User: The target is a cyanovirin-N domain-containing protein from Alphaproteobacteria.

Target sequence: MKVFLVASALVLSATAASAADPSSFQNTCSNIWFHYTDDGGAEIVATCLTADGMPKETSIAMPGIGNKDGSLVMEGGSASFQKSCGSIMLHPSIDGVELTASCRKVDGSFEEASISIDGISNENGTLSN

Starting minibinder sequence: DRFEEFIEVHREVSRAGLDGRELFEEYNLAWAVAGNGREIERLVEELKRRWRARAAEALRRAA

A model of the two together, with the target as the first chain:
Amino acid sequence: MKVFLVASALVLSATAASAADPSSFQNTCSNIWFHYTDDGGAEIVATCLTADGMPKETSIAMPGIGNKDGSLVMEGGSASFQKSCGSIMLHPSIDGVELTASCRKVDGSFEEASISIDGISNENGTLSN
Amino acid sequence: DRFEEFIEVHREVSRAGLDGRELFEEYNLAWAVAGNGREIERLVEELKRRWRARAAEALRRAA
Repeated sequence: MKVFLVASALVLSATAASAADPSSFQNTCSNIWFHYTDDGGAEIVATCLTADGMPKETSIAMPGIGNKDGSLVMEGGSASFQKSCGSIMLHPSIDGVELTASCRKVDGSFEEASISIDGISNENGTLSN
Repeated sequence: DRFEEFIEVHREVSRAGLDGRELFEEYNLAWAVAGNGREIERLVEELKRRWRARAAEALRRAA
């Protein structure tokens, strides 16, 4: 973790930091849910308000979440968890967006898992990260 | 793998003019209603079979 003394203006330099700001799109979007793409990928879909207040359908690729022995982990790249998890749901709240799923473990059993979806905002009716 | 086979069923369903979103919803919900992994597998196999049959029938009617 890198912290500058008064790191106000530099907080977003290369860090990597955390993708870690909570998502905010849930504050101006509705009908937020998980969608399989036609080729088996994962995306988030929503209806979001534009800057002038009009509803707009939008989607964004699901962050690169994977299933590690029944736990959801952020791996980067394309999401893969949907290949071995089901019952996938998104739960918006004032504090952010949580994804929950039932995921297959190595031993063949299933585990209920969750992960925060961070860093997604509504930019004039388009989901952005 | 089994997920790839399921996605191919979705493509067949869509090519037949059926609502592929409905198939995805049933797949996702199968995990919610089953009590264990064996039941998930059974439910998914049944849903694949049923939707393939619907797709084949839809294509016959369109021909």

All structures and binding outcomes here are computed, not measured.

Binder R11, in helix 1, has no steady target contact. Is the R11V variant predicted to bind worse than the starting sequence?

Expert: Yes, it is predicted to be worse, and it has no reliable pose. The starting contacts don't explain this, though valine generally suits helices poorly. The start remains the parent sequence, which changes only when a variant improves on it.

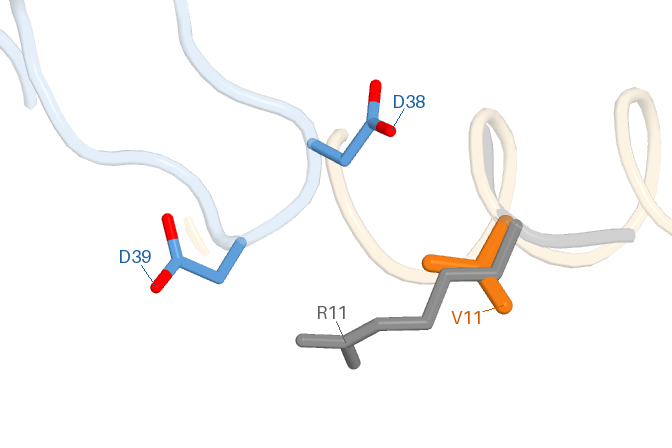
R11V overlaid on the parent's pose, with the old side chain gray, the new one orange, and target D38 and D39 blue. Throughout, dashed lines are the polar contacts of just the one model drawn; some don't hold up in repeat predictions, and the text doesn't count them.

User: In binder helix 3, G37 grazes target R104 and F110, and I40 rests on that same phenylalanine. Good or bad for binding: G37W/I40F?

Expert: Neither, by prediction, so the parent sequence stays. The tryptophan lies against target R104, G108 and F110, and the new phenylalanine keeps the F110 contact. The added bulk seems to bring no net benefit.

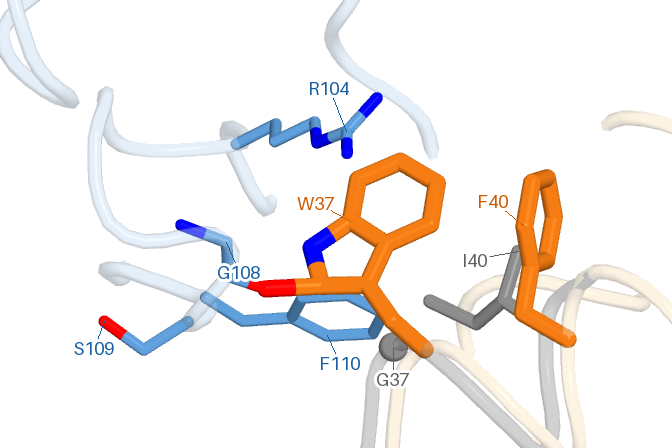
G37W/I40F with target R104, G108, S109 and F110.

User: Binder A32, in helix 2, just brushes target S87. Can you tell me whether A32R makes this a weaker binder?

Expert: Not weaker, just equivalent in the predictions, and it is not kept. Arginine also only brushes target S87, while binder N28 loses its backbone-to-backbone hydrogen bond with that serine. Position 32 appears peripheral.

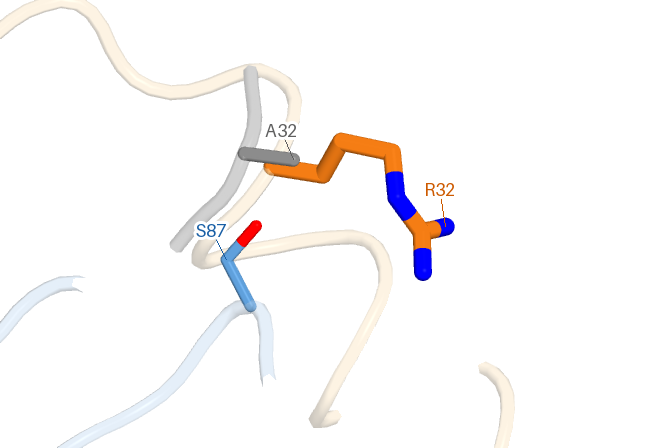
A32R with target S87.

User: Binder N28, in helix 2, sits against target S87 and hydrogen-bonds to the backbone of S87 and I88. Is N28Q worse at binding than the parent sequence?

Expert: Yes, predicted binding is worse, with no dependable pose. Glutamine is one methylene longer, which probably pushes its amide out of register with the target backbone.

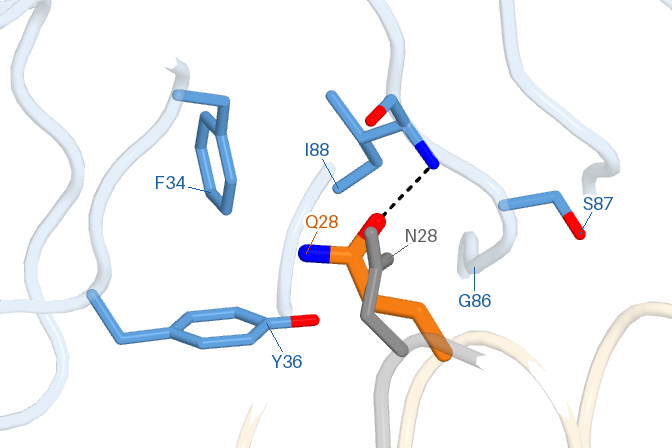
N28Q with target Y36, G86, S87 and I88.

User: Binder F3, in helix 1, nestles among target Y36, G40, Q82 and K83. Is F3H good or bad for binding?

Expert: Bad, as modelled, and the binder cannot be placed with confidence. Histidine's smaller, more polar ring likely covers this patch less well.

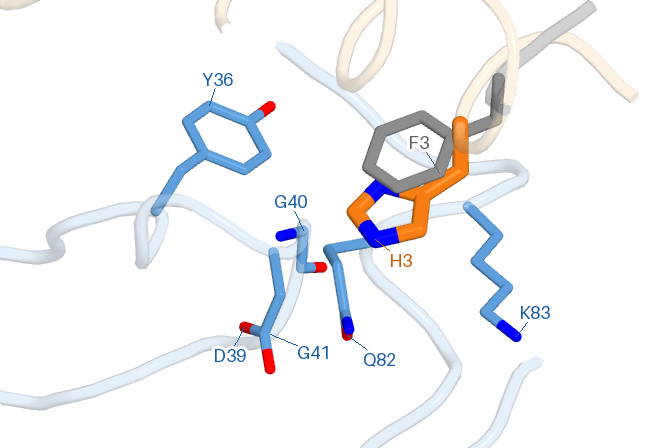
F3H overlaid on the parent's pose, with target Y36, G40, Q82 and K83.

User: F3M/A32V replaces that same phenylalanine and the binder alanine near target S87. Would it make a weaker binder?

Expert: Yes, a weaker one is predicted, with an uncertain pose. Losing the flat phenyl ring is a plausible cause, in line with F3H, but neither swap is assessed alone.

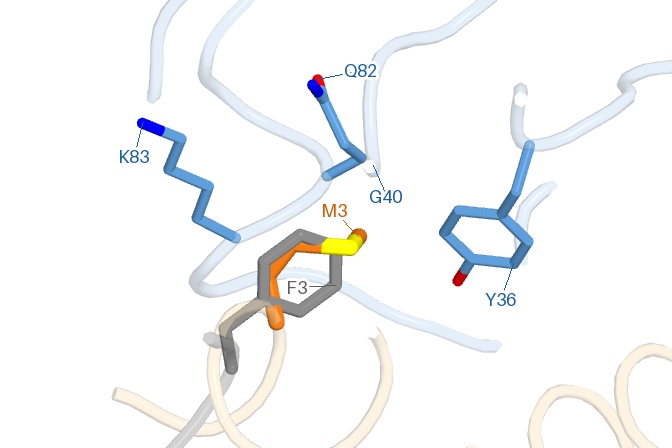
F3M overlaid on the parent's pose, with target Y36, G40, Q82 and K83.

User: Binder W31, in helix 2, lies across target S84, C85, G86, S87, S102 and F110. Does W31T bind worse than the parent sequence?

Expert: Yes, it is computed to be worse, and no clear pose emerges. Threonine is presumably too small to span the surface that the indole covers.

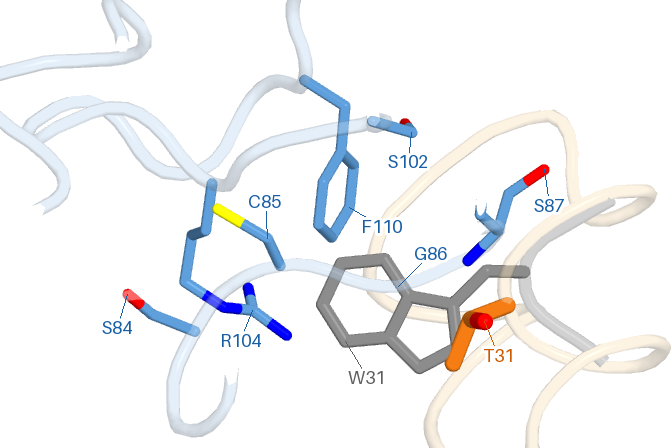
W31T overlaid on the parent's pose, with target S84 through S87, S102 and F110.

User: Binder F24, in helix 2, leans on target Y36 and T37. Good or bad for binding: F24Y?

Expert: Bad, the predictions say. Without a trustworthy pose the cause is unclear, but the added hydroxyl may make this rigid side chain too long for the site.

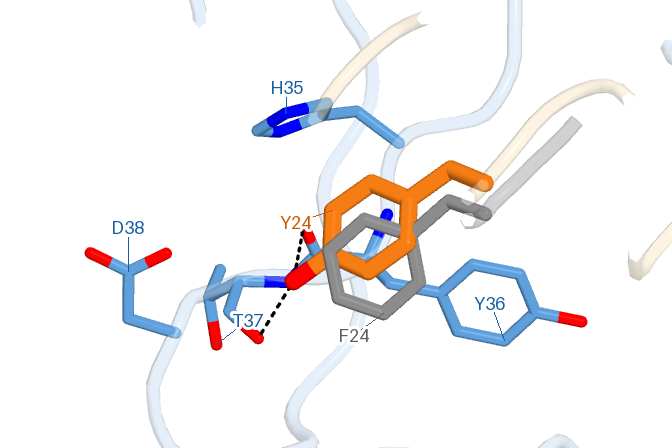
F24Y with target H35, Y36, T37 and D38.

User: Binder G37 still skims target R104 and F110, and binder I40 contacts the latter. I wonder whether G37E/I40L weakens binding.

Expert: Not weaker; predicted to be far stronger, in fact, so this becomes the parent sequence. The glutamate forms a salt bridge with target R104, and the leucine rests on target F110. Elsewhere, binder F6 and I7 now meet target Y36, and binder H10 hydrogen-bonds to its backbone. Binder F24 leaves target T37, and binder N28 loses its backbone-to-backbone bond with target S87. The pair may seat the helices better, but neither swap can be credited alone.

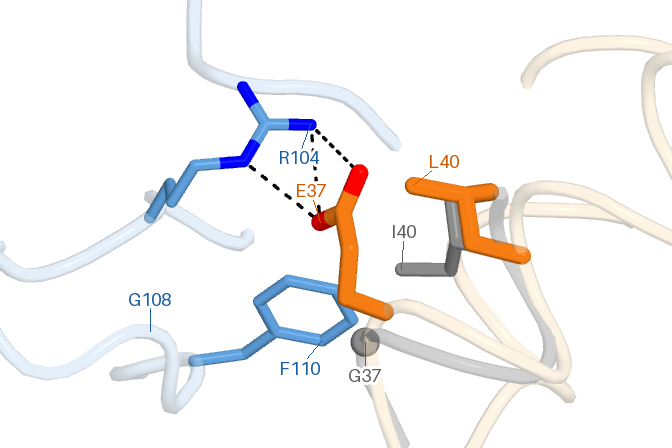
G37E/I40L with target R104, G108 and F110.

User: Binder N28 still hydrogen-bonds to the backbone of target S87 and I88, and binder W31 covers target S84 through S87, S102 and F110. Is N28Y/W31N worse at binding than the new parent sequence?

Expert: Yes, far worse by prediction, with no credible pose. It likely sacrifices both the short amide's hydrogen bonds and the indole's broad packing.

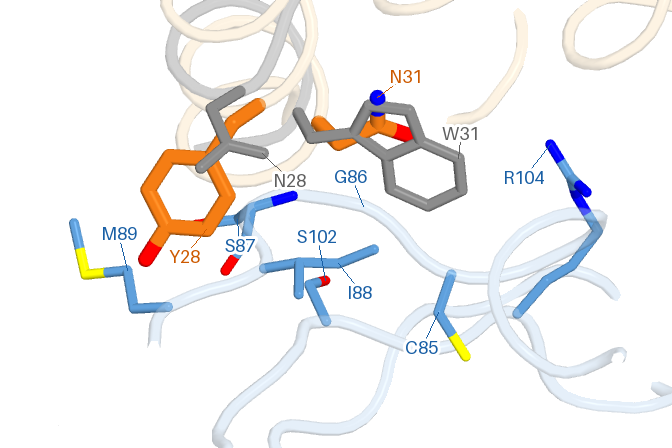
N28Y/W31N overlaid on the parent's pose, with target C85 through M89, S102 and R104.

User: Binder F24 now sits against target W33, F34 and Y36. Is F24E good or bad for binding?

Expert: Good, as computed, and it joins the parent sequence. The glutamate hydrogen-bonds to target H35 and lies against H35 and Y36. Binder S14 and N28 gain hydrogen bonds to target D38 and Y36, respectively, while packing is lost between binder I7 and target Y36 and between binder N28 and target I88. A flexible partner for the histidine seems to suit this strand better than an aromatic ring.

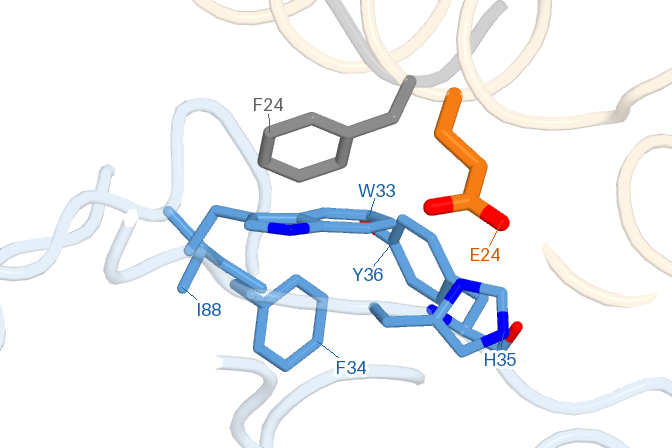
F24E with target W33, F34, H35 and Y36.

User: Binder F6, in helix 1, presses against target Y36. Might F6L make this a weaker binder?

Expert: Yes, a much weaker one is predicted. Leucine still touches target Y36, so contact alone doesn't explain the drop. Packing between aromatic rings may be what matters.

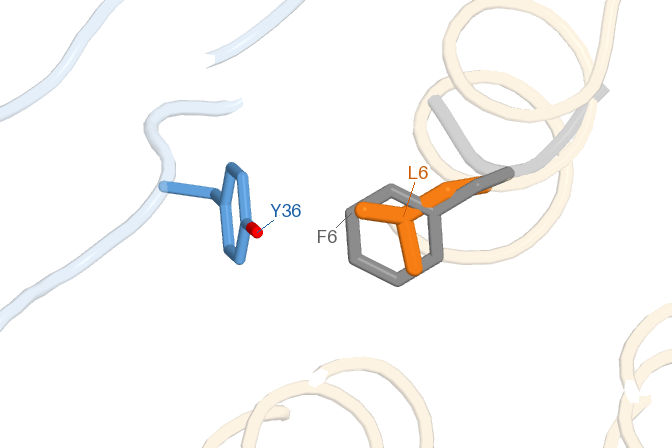
F6L with target Y36.

User: F6K replaces the same binder ring beside target Y36. Is that variant worse at binding than the parent sequence?

Expert: Yes, it is modelled as far worse, with no settled pose. Lysine removes the ring and probably puts a charge where nonpolar packing is preferred.

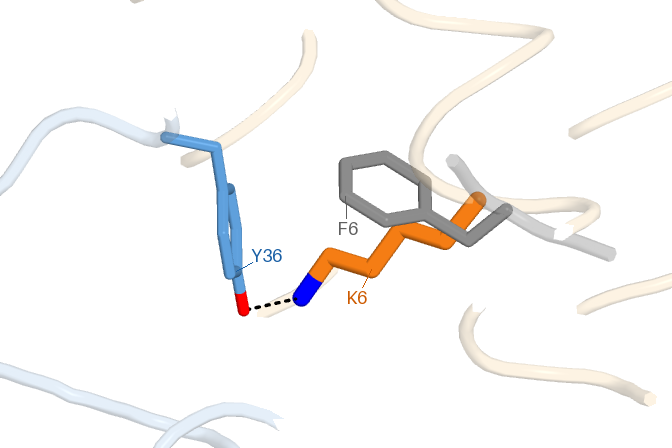
F6K with target Y36.

User: Binder E24 hydrogen-bonds to target H35 and touches target Y36. Good or bad for binding: E24Q?

Expert: Bad, according to the predictions. Glutamine stays against target Y36 but trades the H35 bond for bonds to the backbone of target F34 and Y36. Binder N28 loses its hydrogen bonds to target Y36 and I88, although binder I7 and W31 gain contact with target Y36 and R104, respectively. The carboxylate is probably the better partner for the histidine.

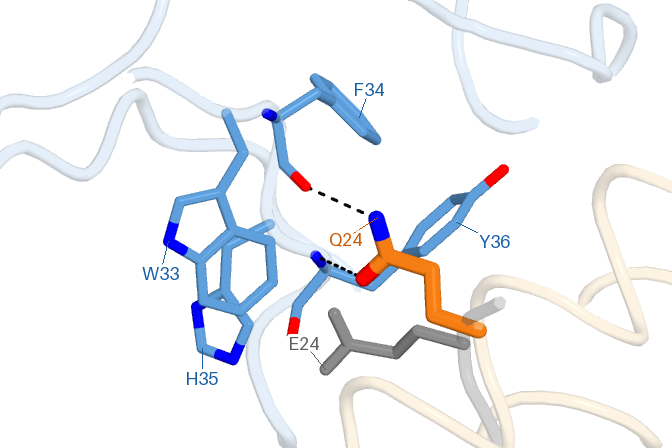
E24Q with target W33, F34, H35 and Y36.

User: Binder A32 grazes target S87, and binder E37 forms the salt bridge with target R104. Could you tell me if A32L/E37A weakens binding?

Expert: Not weaker, just about equivalent as modelled, so the parent sequence stands. The leucine hardly reaches target S87, and the alanine only skims target R104 and F110. The salt bridge therefore looks dispensable. The earlier gain may owe more to binder L40 or to replacing a flexible glycine in a helix, though paired swaps leave this open.

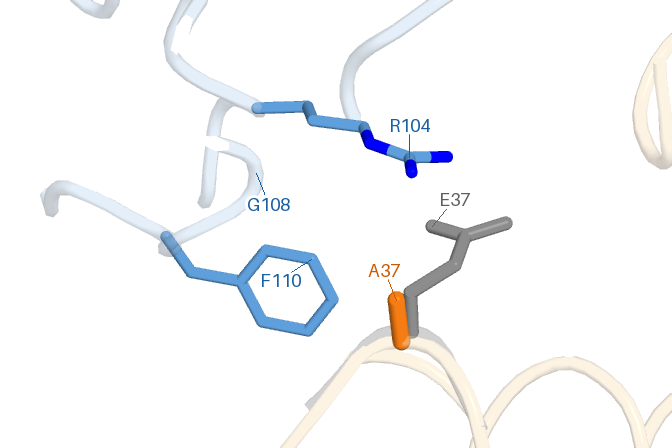
E37A with target R104, G108 and F110.

User: Binder R2, early in helix 1, makes no lasting target contact. Is R2V worse at binding than the parent sequence?

Expert: No, it is predicted to be better, and it is carried forward. Valine only grazes target R104, but binder W31 now packs against that arginine. Removing a nearby positive charge may let it settle there, though the contacts give little evidence.

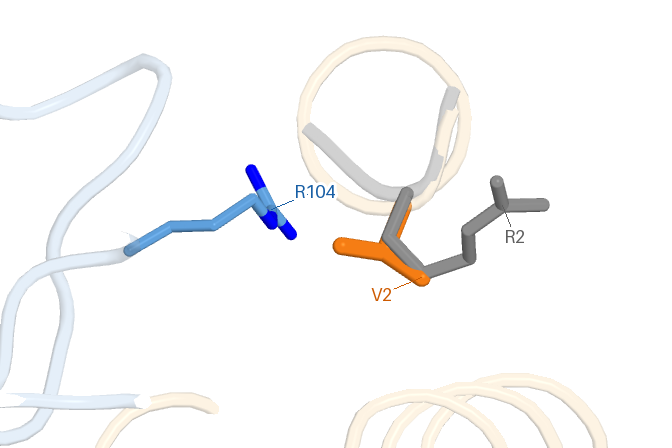
R2V with target R104.

User: Binder A32 still makes only glancing contact with target S87. On this parent sequence, is A32R good or bad for binding?

Expert: Neither good nor bad in the predictions, and it is not adopted. Arginine now hydrogen-bonds to target S87, but a bond at the rim probably gains little over one with water.

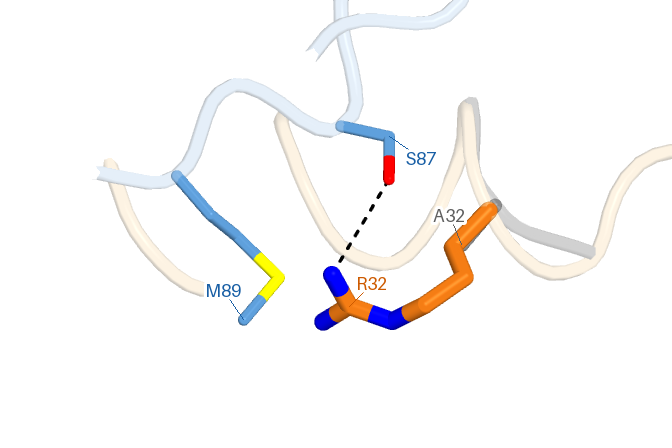
A32R with target S87 and M89.

User: Binder S14, in helix 1, hydrogen-bonds to target D38. I wonder if S14A makes a weaker binder.

Expert: Not weaker; it is expected to be about the same, so serine stays. Alanine scarcely meets target D38, binder H10 loses contact with target T37, and binder N28 gains packing against target Y36. The serine's hydrogen bond seems to be optional.

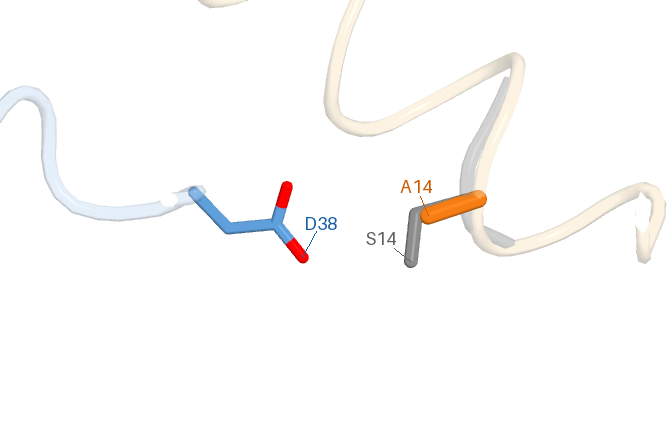
S14A with target D38.

User: S14Y replaces that same serine bonded to target D38. Does it bind worse than the parent sequence?

Expert: Yes, computed binding is worse. Tyrosine makes little contact with target D38, and binder H10 no longer packs against target Y36, T37 and D38. Since alanine is tolerated, the likely problem is bulk disturbing the histidine one helical turn away.

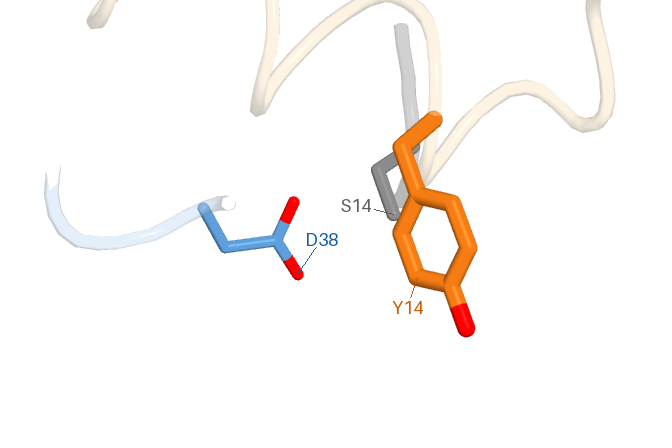
S14Y with target D38.

User: Which variant is best overall, and what does this target want from a binder?

Expert: R2V/F24E/G37E/I40L ranks highest, with a confidently modelled interface and far better predicted binding than the start.

Final sequence: DVFEEFIEVHREVSRAGLDGRELEEEYNLAWAVAGNERELERLVEELKRRWRARAAEALRRAA

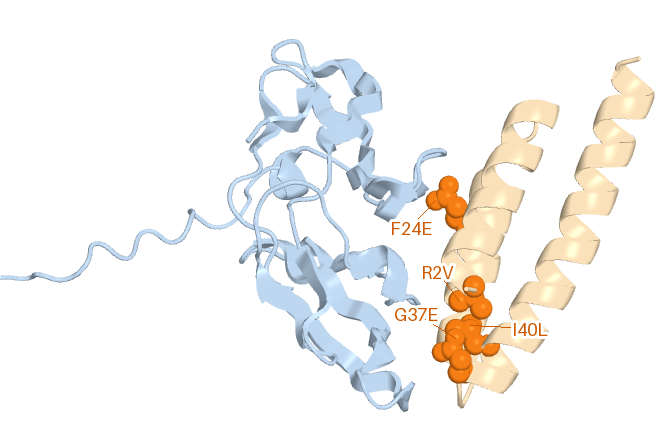
The final complex, with the target pale blue, the binder pale orange, and side chains that differ from the start as orange spheres.

The predictions favor aromatic packing around target Y36, with phenylalanine at binder positions 3 and 6. Binder H10 and Y27 also contact that tyrosine, though no swap tests them. In binder helix 2, the favored residues are glutamate at 24 for target H35, a short asparagine at 28 for the backbone of target S87 and I88, and a broad tryptophan at 31 across target S84 through S87, S102, R104 and F110.

Near target R104 and F110, they favor binder E37 and L40 as a pair, although the glutamate's charge seems optional, and valine over arginine at binder position 2. Binder position 32 appears tolerant, and position 14 accepts serine or alanine.

The predictions argue against replacing the binder's rings at 3, 6 or 31, lengthening the side chain at 28, using an aromatic or glutamine at 24, or placing tyrosine at 14. They also disfavor valine in place of binder R11, which hydrogen-bonds to the backbone of target D38 in the final complex.